The target is an antibiotic biosynthesis monooxygenase from Micrococcaceae.

Target sequence: MLRTYLLLRPAPGSLGALVSYYRDNDVIGAAVPYGLQIGELAHPAENANTVAVVSVWPSQEAYQGWLTAPERKSLIAGMMPLLDGGDSISGWTKETDAAIATDFSVLFGDRPISIRIRCEDRTRQRPDIDVPAGANPSDQQDRK

Starting minibinder: SEEEEDREGFIRFVSRRFRKLKPILSEEQVEKIEELLEAARAGEDVNYLEAMKSFFQILFDALDDDEERRRRQ

Structure prediction before any mutation:
Amino acid sequence: MLRTYLLLRPAPGSLGALVSYYRDNDVIGAAVPYGLQIGELAHPAENANTVAVVSVWPSQEAYQGWLTAPERKSLIAGMMPLLDGGDSISGWTKETDAAIATDFSVLFGDRPISIRIRCEDRTRQRPDIDVPAGANPSDQQDRK
Amino acid sequence: SEEEEDREGFIRFVSRRFRKLKPILSEEQVEKIEELLEAARAGEDVNYLEAMKSFFQILFDALDDDEERRRRQ
Repeated sequence: MLRTYLLLRPAPGSLGALVSYYRDNDVIGAAVPYGLQIGELAHPAENANTVAVVSVWPSQEAYQGWLTAPERKSLIAGMMPLLDGGDSISGWTKETDAAIATDFSVLFGDRPISIRIRCEDRTRQRPDIDVPAGANPSDQQDRK
Repeated sequence: SEEEEDREGFIRFVSRRFRKLKPILSEEQVEKIEELLEAARAGEDVNYLEAMKSFFQILFDALDDDEERRRRQ
């Protein structure tokens, strides 16, 4: 499996707006059709100048498909005004068998702002696919 | 100054996590984090996004190593 890490530096006063951007545009969820298995955004409660996004992928190849996705390019372009200049994004990857679905909370304490996406909690949704949502969820669990 | 706020924020955040997570860190990992903190405290010209990346790399590696140790037991 491939684990990916992204650090973002919000523009001054824009931490809340950056987190809202990720939530309102489903930025992590947009990667699910490309193979994202789990993704989480969090920020440290006592330091407002860093947002971390950690994700799990089946392979480097799947992640590469997301990196080249038109949706990702558009989402990053819309995010740039919320970031603190040109050196505001830093990322890396690690191949690992360790289960990462686990403990982001160890890094950030008692539940700072957090977004969590799992592929099994989502119907397969692509931006170009109309999903009929007229009935109650057919899934066994109600997730928001 | 903005640079001084970045330095103080970095030191506060890293020191708090370092103390909390020290039991799972190797001696090498402890030394690397202490070097990051000493550079910041000495007022060196530090890129704090890259320093935070170095800290998170160490921390995530330590969590993975701790997980592997538990699996082998």

All structures and effects on binding described here are computed predictions, not measurements.

## Mutant 1: position 49

Leu49→Phe, in the binder's third helix, is predicted to impair binding. Leucine rests against the target's Leu7, Ser88, Ile89 and Ser90. The larger ring keeps these partners and reaches Leu8, Arg9 and Asp87, but hydrogen bonds from the binder's Glu50 and Lys53 to the target's Ser90 and Gly91 backbone disappear. Extra contact need not mean a better fit, and the starting design remains the current lead.

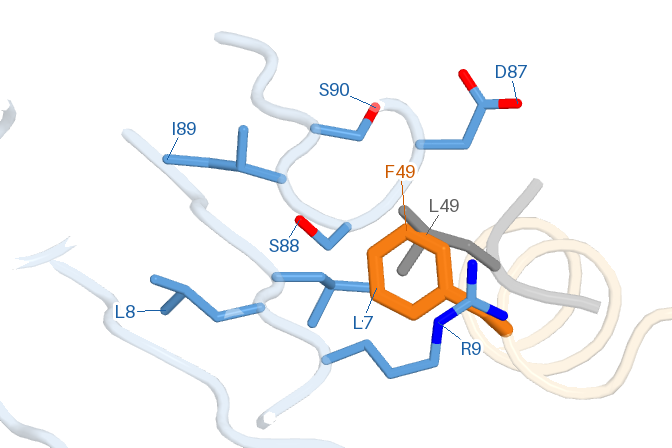
Leu49→Phe beside the target's Leu7, Arg9 and Ser90, with the old side chain gray, the new one orange and target residues blue. Throughout, dashed lines are the polar contacts of just the one model drawn; some don't hold up in repeat predictions, and the text doesn't count them.

## Mutant 2: positions 50, 60 and 64

With Glu50→Asp, Phe60→Met and Asp64→Tyr, the mutant ranks lower and the binder shifts on the target. The shorter Asp50 loses the hydrogen bond to the target's Ser90. Met60 leaves the target's largely aromatic patch of Tyr5, Trp92, Phe104 and Leu107, while uncharged Tyr64 cannot keep the salt bridges to its Arg3 and Lys94. Any of these losses could be responsible.

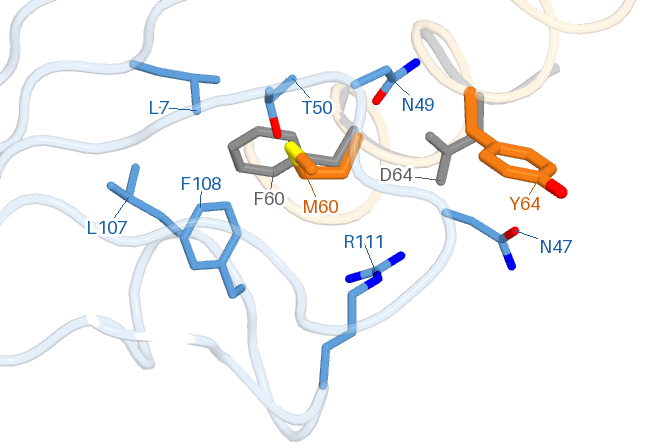
Phe60→Met and Asp64→Tyr near the target's Leu7, Asn47, Thr50 and Phe108, with the old binder laid onto the new pose.

## Mutant 3: positions 13, 16 and 57

Phe13→Leu, Arg16→His and Gln57→Trp make the modelled interaction much weaker. In the current lead, first-helix Phe13 touches the target's Pro44 and Glu46, Arg16 pairs with that glutamate, and third-helix Gln57 lies against the target's Trp92. The mutant cannot be placed reliably, so its contacts offer no explanation.

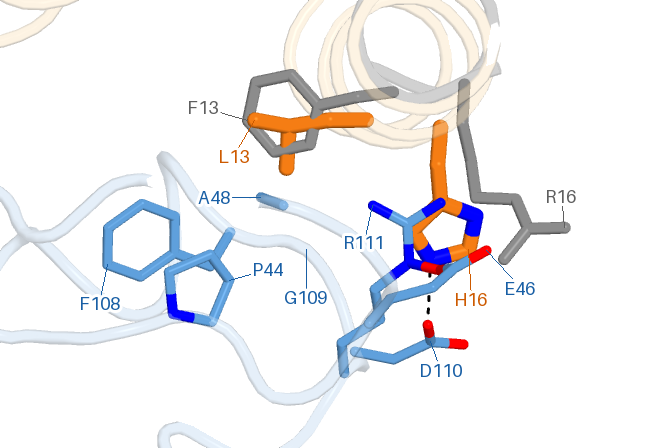
Phe13→Leu and Arg16→His near the target's Pro44, Glu46 and Phe108.

## Mutant 4: positions 16, 21 and 71

Combining Arg16→His, Leu21→Ala and Arg71→Thr ranks far lower. The binder's Leu21 and Arg71 only graze the target, whereas Arg16 has a salt bridge to the target's Glu46 that short, mostly neutral histidine does not replace. The pose shifts, and the binder's Asp6 also loses the target's Arg9. The missing charge at 16 is a plausible but untested cause.

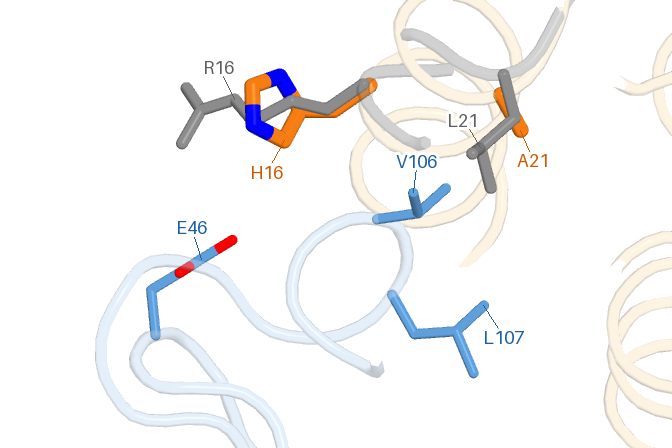
Arg16→His and Leu21→Ala near the target's Glu46, Val106 and Leu107.

## Mutant 5: positions 10, 59 and 64

Phe10→Lys, Leu59→Phe and Asp64→Lys are predicted to impair binding severely, and no credible pose emerges. In the current lead, Phe10 brushes the target's Asn47 and Leu59 meets its Leu107. Lys64 puts a positive charge where aspartate pairs with the target's Arg3 and Lys94, so repulsion may contribute.

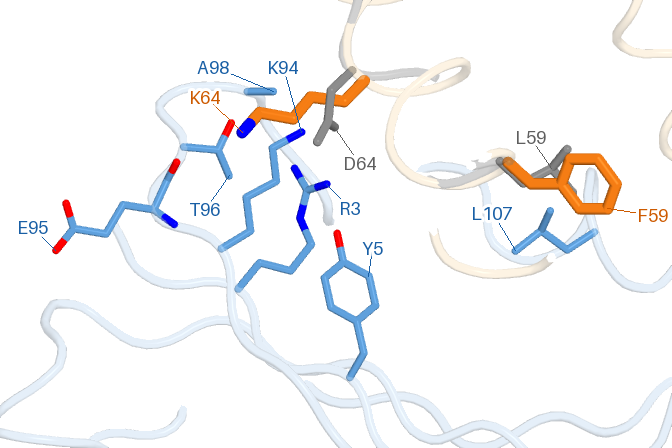
Asp64→Lys and Leu59→Phe near the target's Arg3, Lys94 and Leu107, with the mutant laid onto the earlier pose.

## Mutant 6: positions 2, 10 and 50

The modelled interaction gets weaker with Glu2→Arg, Phe10→Lys and Glu50→Ser. Arg2 removes a negative charge from beside the target's Asp84, but here only skims its Pro12. Lys10 finds no stable partner, and Ser50 loses the hydrogen bond to the target's Ser90. A grouped result like this cannot show whether every change is harmful.

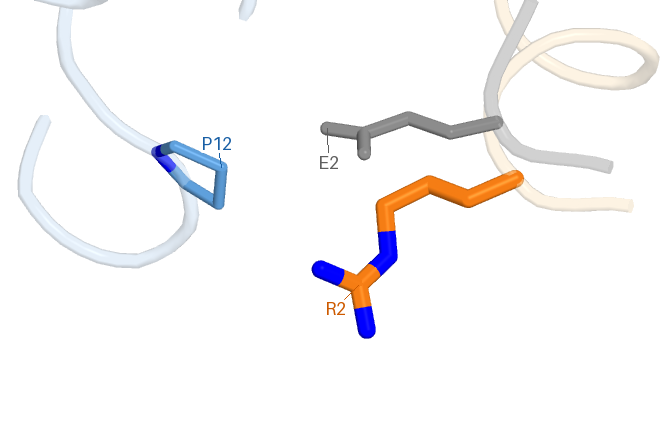
Glu2→Arg near the target's Pro12, with the old binder laid onto the new pose.

## Mutant 7: position 17

Arg17→Leu ranks lower. This first-helix arginine forms a salt bridge with the target's Glu46 and a hydrogen bond to its Leu107 backbone. Leucine can do neither, and settles against the target's Ile89 in a shifted pose that also costs the binder's Lys53 its hydrogen bonds. The new hydrophobic side chain may favor a poorer placement.

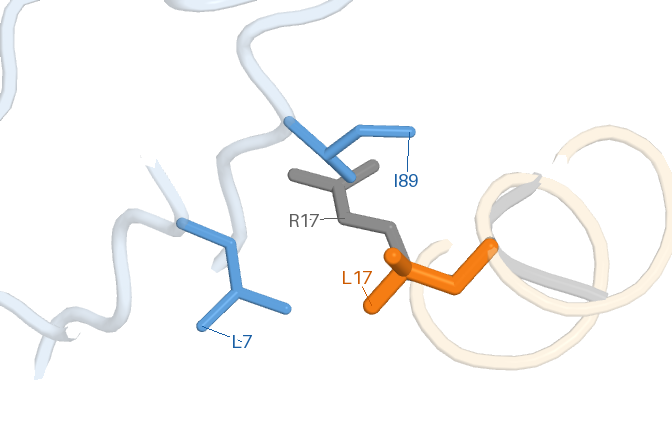
Arg17→Leu near the target's Leu7 and Ile89, with the old binder laid onto the new pose.

## Mutant 8: positions 13, 49 and 63

Together, Phe13→Tyr, Leu49→Ile and Leu63→Ile are predicted to impair binding. Tyr13 loses the target's Pro44 and Glu46, and Ile49, branched closer to the backbone, trades leucine's broad contact for the target's Arg9 alone. Ile63 sits more firmly on the target's Val106, but the binder's Asp6 and Arg17 lose their salt bridges.

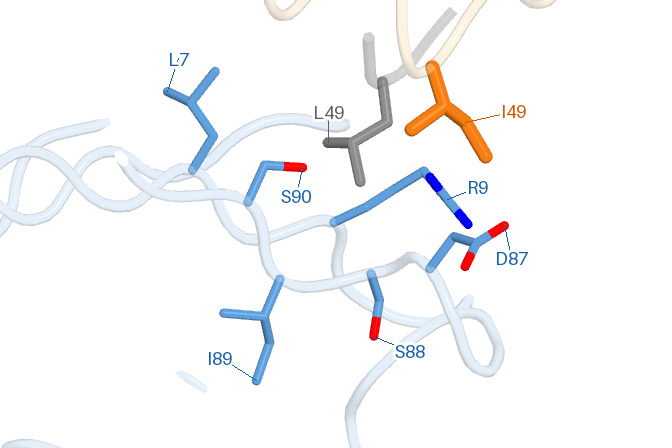
Leu49→Ile beside the target's Leu7, Arg9 and Ser90.

## Mutant 9: positions 2, 13 and 16

Glu2→Arg, Phe13→Tyr and Arg16→Lys are predicted to improve binding, and all three carry forward in the current lead. Arg2 now turns the like-charge encounter with the target's Asp84 into a salt bridge. It also hydrogen-bonds to the target's Pro10 backbone and lies along its Pro12, Asn49 and Arg9, despite the latter's positive charge. Tyr13 retains the target's Pro44, and Lys16 its Glu46. The contacts suggest Arg2 as the main gain, although it is not tested alone.

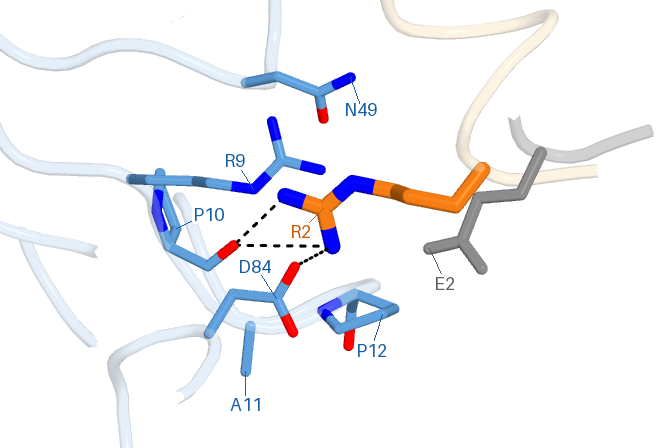
Glu2→Arg among the target's Arg9, Pro10, Pro12, Asn49 and Asp84.

## Mutant 10: position 49

Leu49→His ranks about level with the current lead and is not kept. Histidine still touches the target's Leu7 and hydrogen-bonds to its Ser90, while the binder's Glu50 loses its own bond to that serine. Unlike phenylalanine, this ring can replace a polar contact, which may explain why it is tolerated.

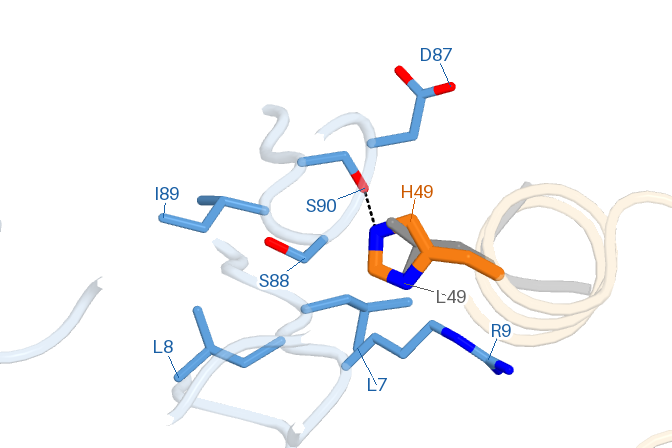
Leu49→His beside the target's Leu7, Arg9 and Ser90.

## Mutant 11: positions 12, 21 and 57

Arg12→Lys, Leu21→Gln and Gln57→Asn weaken the modelled interaction. Gln21 gains contact with the target's Val106, and Asn57 adds a hydrogen bond to its Trp92. However, Lys12 has less contact with the target's Glu46 than arginine does, and the binder's Arg17, Glu50 and Lys53 lose polar interactions. Those losses may outweigh the local gains.

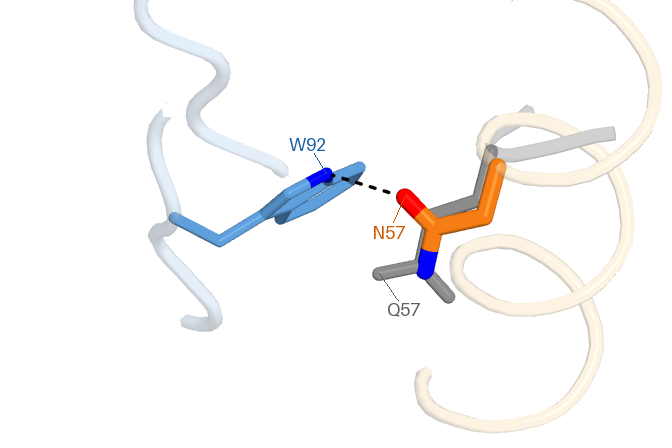
Gln57→Asn against the target's Trp92.

## Mutant 12: position 16

Reversing an earlier change with Lys16→Arg leaves predicted binding essentially unchanged. Both residues form the salt bridge with the target's Glu46, suggesting that positive charge matters more than shape here. The current lead keeps lysine.

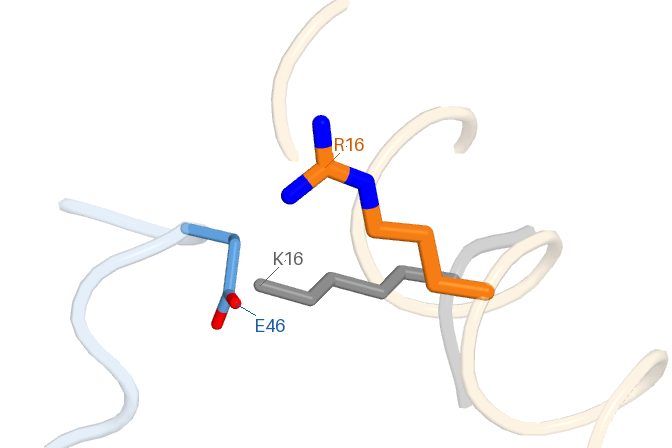
Lys16→Arg beside the target's Glu46.

## Mutant 13: positions 50, 56 and 64

The mutant carrying Glu50→Asp, Phe56→Arg and Asp64→Thr ranks far lower and has no dependable pose. Third-helix Phe56 normally lies against the target's Leu7 and Trp92, a nonpolar setting likely to resist a charge. The other changes also disturb the binder's links to the target's Ser90, Arg3 and Lys94, so the cause stays unresolved.

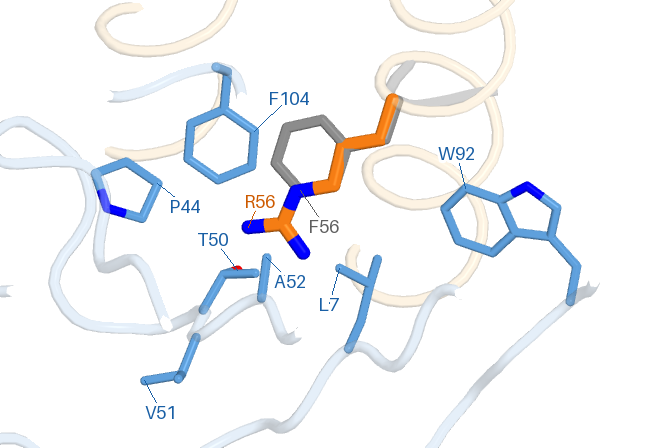
Phe56→Arg near the target's Leu7, Trp92 and Phe104, with the mutant laid onto the earlier pose.

## Mutant 14: position 17

Arg17→Ala makes little difference to the modelled interaction and is not adopted. Alanine gives up the target's Glu46 and Phe108, though the binder's Tyr13 picks up the latter. This salt bridge thus appears dispensable in the current lead. Leucine's earlier penalty may reflect the shifted pose, or the different design it was tested in.

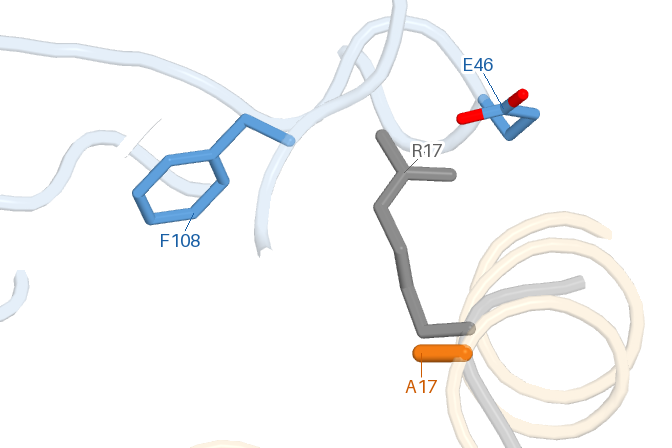
Arg17→Ala near the target's Glu46 and Phe108.

## Mutant 15: positions 6, 17 and 60

Predicted binding is greatly impaired by Asp6→Ser, Arg17→Ile and Phe60→Asn. Ser6 hydrogen-bonds to the target's Arg9 and Asn49 but cannot form aspartate's salt bridge, and Ile17 makes only glancing contacts. Asn60 hydrogen-bonds to the target's Tyr5 yet loses its Phe104. Hydrogen bonds may be poor substitutes for a charge pair and an aromatic ring.

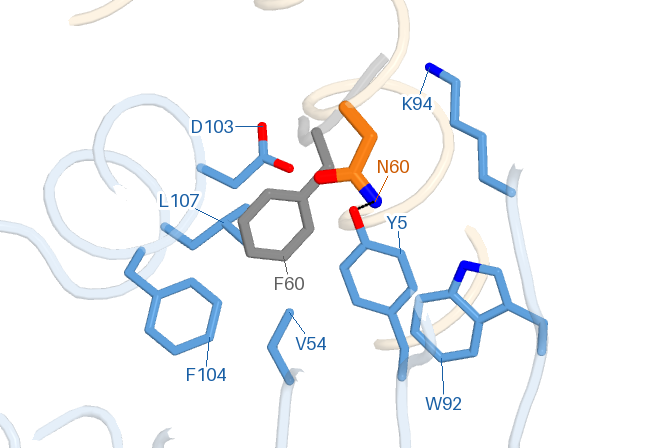
Phe60→Asn near the target's Tyr5, Lys94 and Phe104.

## Mutant 16: position 13

Tyr13→Phe strengthens the modelled interaction, and this mutant becomes the current lead. Tyrosine's only steady partner is the target's Pro44, while phenylalanine also reaches its Glu46 and Leu107. Without the hydroxyl, the ring probably seats better. An improved group of changes can therefore conceal an unhelpful member.

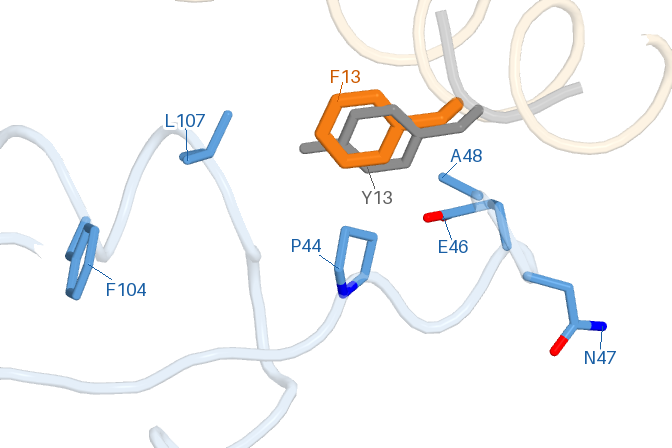
Tyr13→Phe among the target's Pro44, Glu46 and Leu107.

## Mutant 17: positions 2, 49 and 53

With Arg2→Tyr, Leu49→His and Lys53→Gln, the modelled interaction gets much weaker. Tyr2 keeps none of arginine's contacts. In the shifted pose, His49 turns to the target's Arg9, Gln53 leaves its Trp92 for Leu7 and Ser90, and the binder's Asp6 loses its partners. Since histidine alone was tolerated, the other changes or their combination are likelier causes.

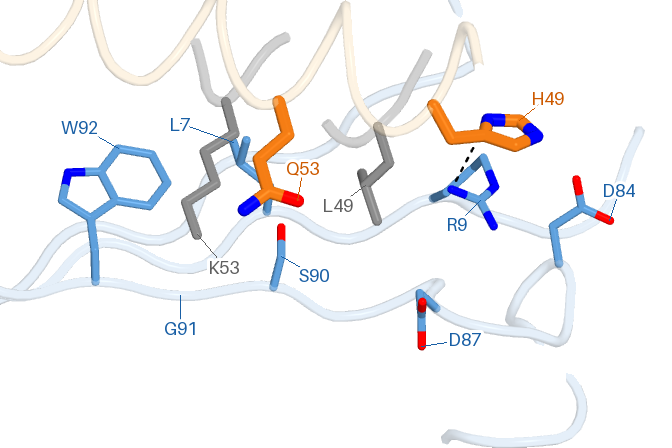
Leu49→His and Lys53→Gln near the target's Leu7, Arg9, Ser90 and Trp92.

## Mutant 18: position 6

Asp6→Ala alone ranks far lower. Alanine loses the salt bridge to the target's Arg9 and the hydrogen bond to its Asn49, and the binder's Arg2 also lets go of the target's Arg9 and Pro10. Aspartate probably both anchors the first helix and offsets the repulsion between these arginines.

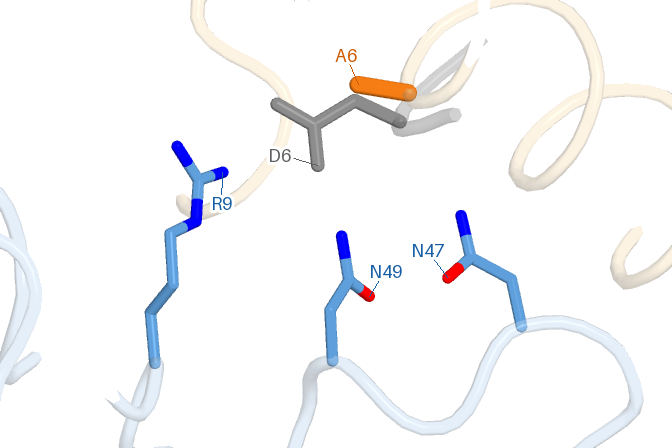
Asp6→Ala near the target's Arg9, Asn47 and Asn49.

## What the target wants

The best design is mutant 16, which ranks far higher than the start and has a confidently predicted interface. Its only net changes are Glu2→Arg and Arg16→Lys.

Final sequence: SREEEDREGFIRFVSKRFRKLKPILSEEQVEKIEELLEAARAGEDVNYLEAMKSFFQILFDALDDDEERRRRQ

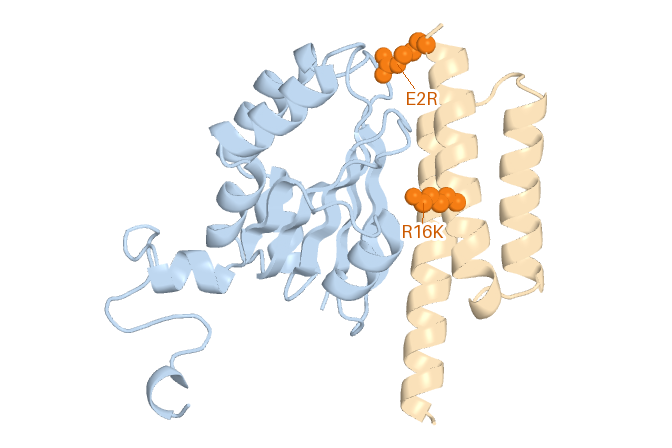
The final complex, with the target pale blue, the binder pale orange and the side chains that differ from the start as orange spheres.

On the binder's first helix, the predictions favor Asp6 facing the target's Arg9, Arg2 beside its Asp84, and phenylalanine over tyrosine at 13, against its Pro44. Binder position 16 takes either lysine or arginine opposite the target's Glu46, while 17 tolerates alanine.

On the third helix, they favor leucine or histidine at 49. They also support keeping Phe56 and Phe60 on the target's hydrophobic surface around Tyr5, Leu7, Trp92 and Leu107, Glu50 by its Ser90, and Asp64 by its Arg3 and Lys94, though these binder residues were changed only in groups.

The predictions argue against removing the charge at binder position 6, placing leucine at 17 or phenylalanine at 49, and, less certainly, making 56 or 60 polar or taking the acid from 64.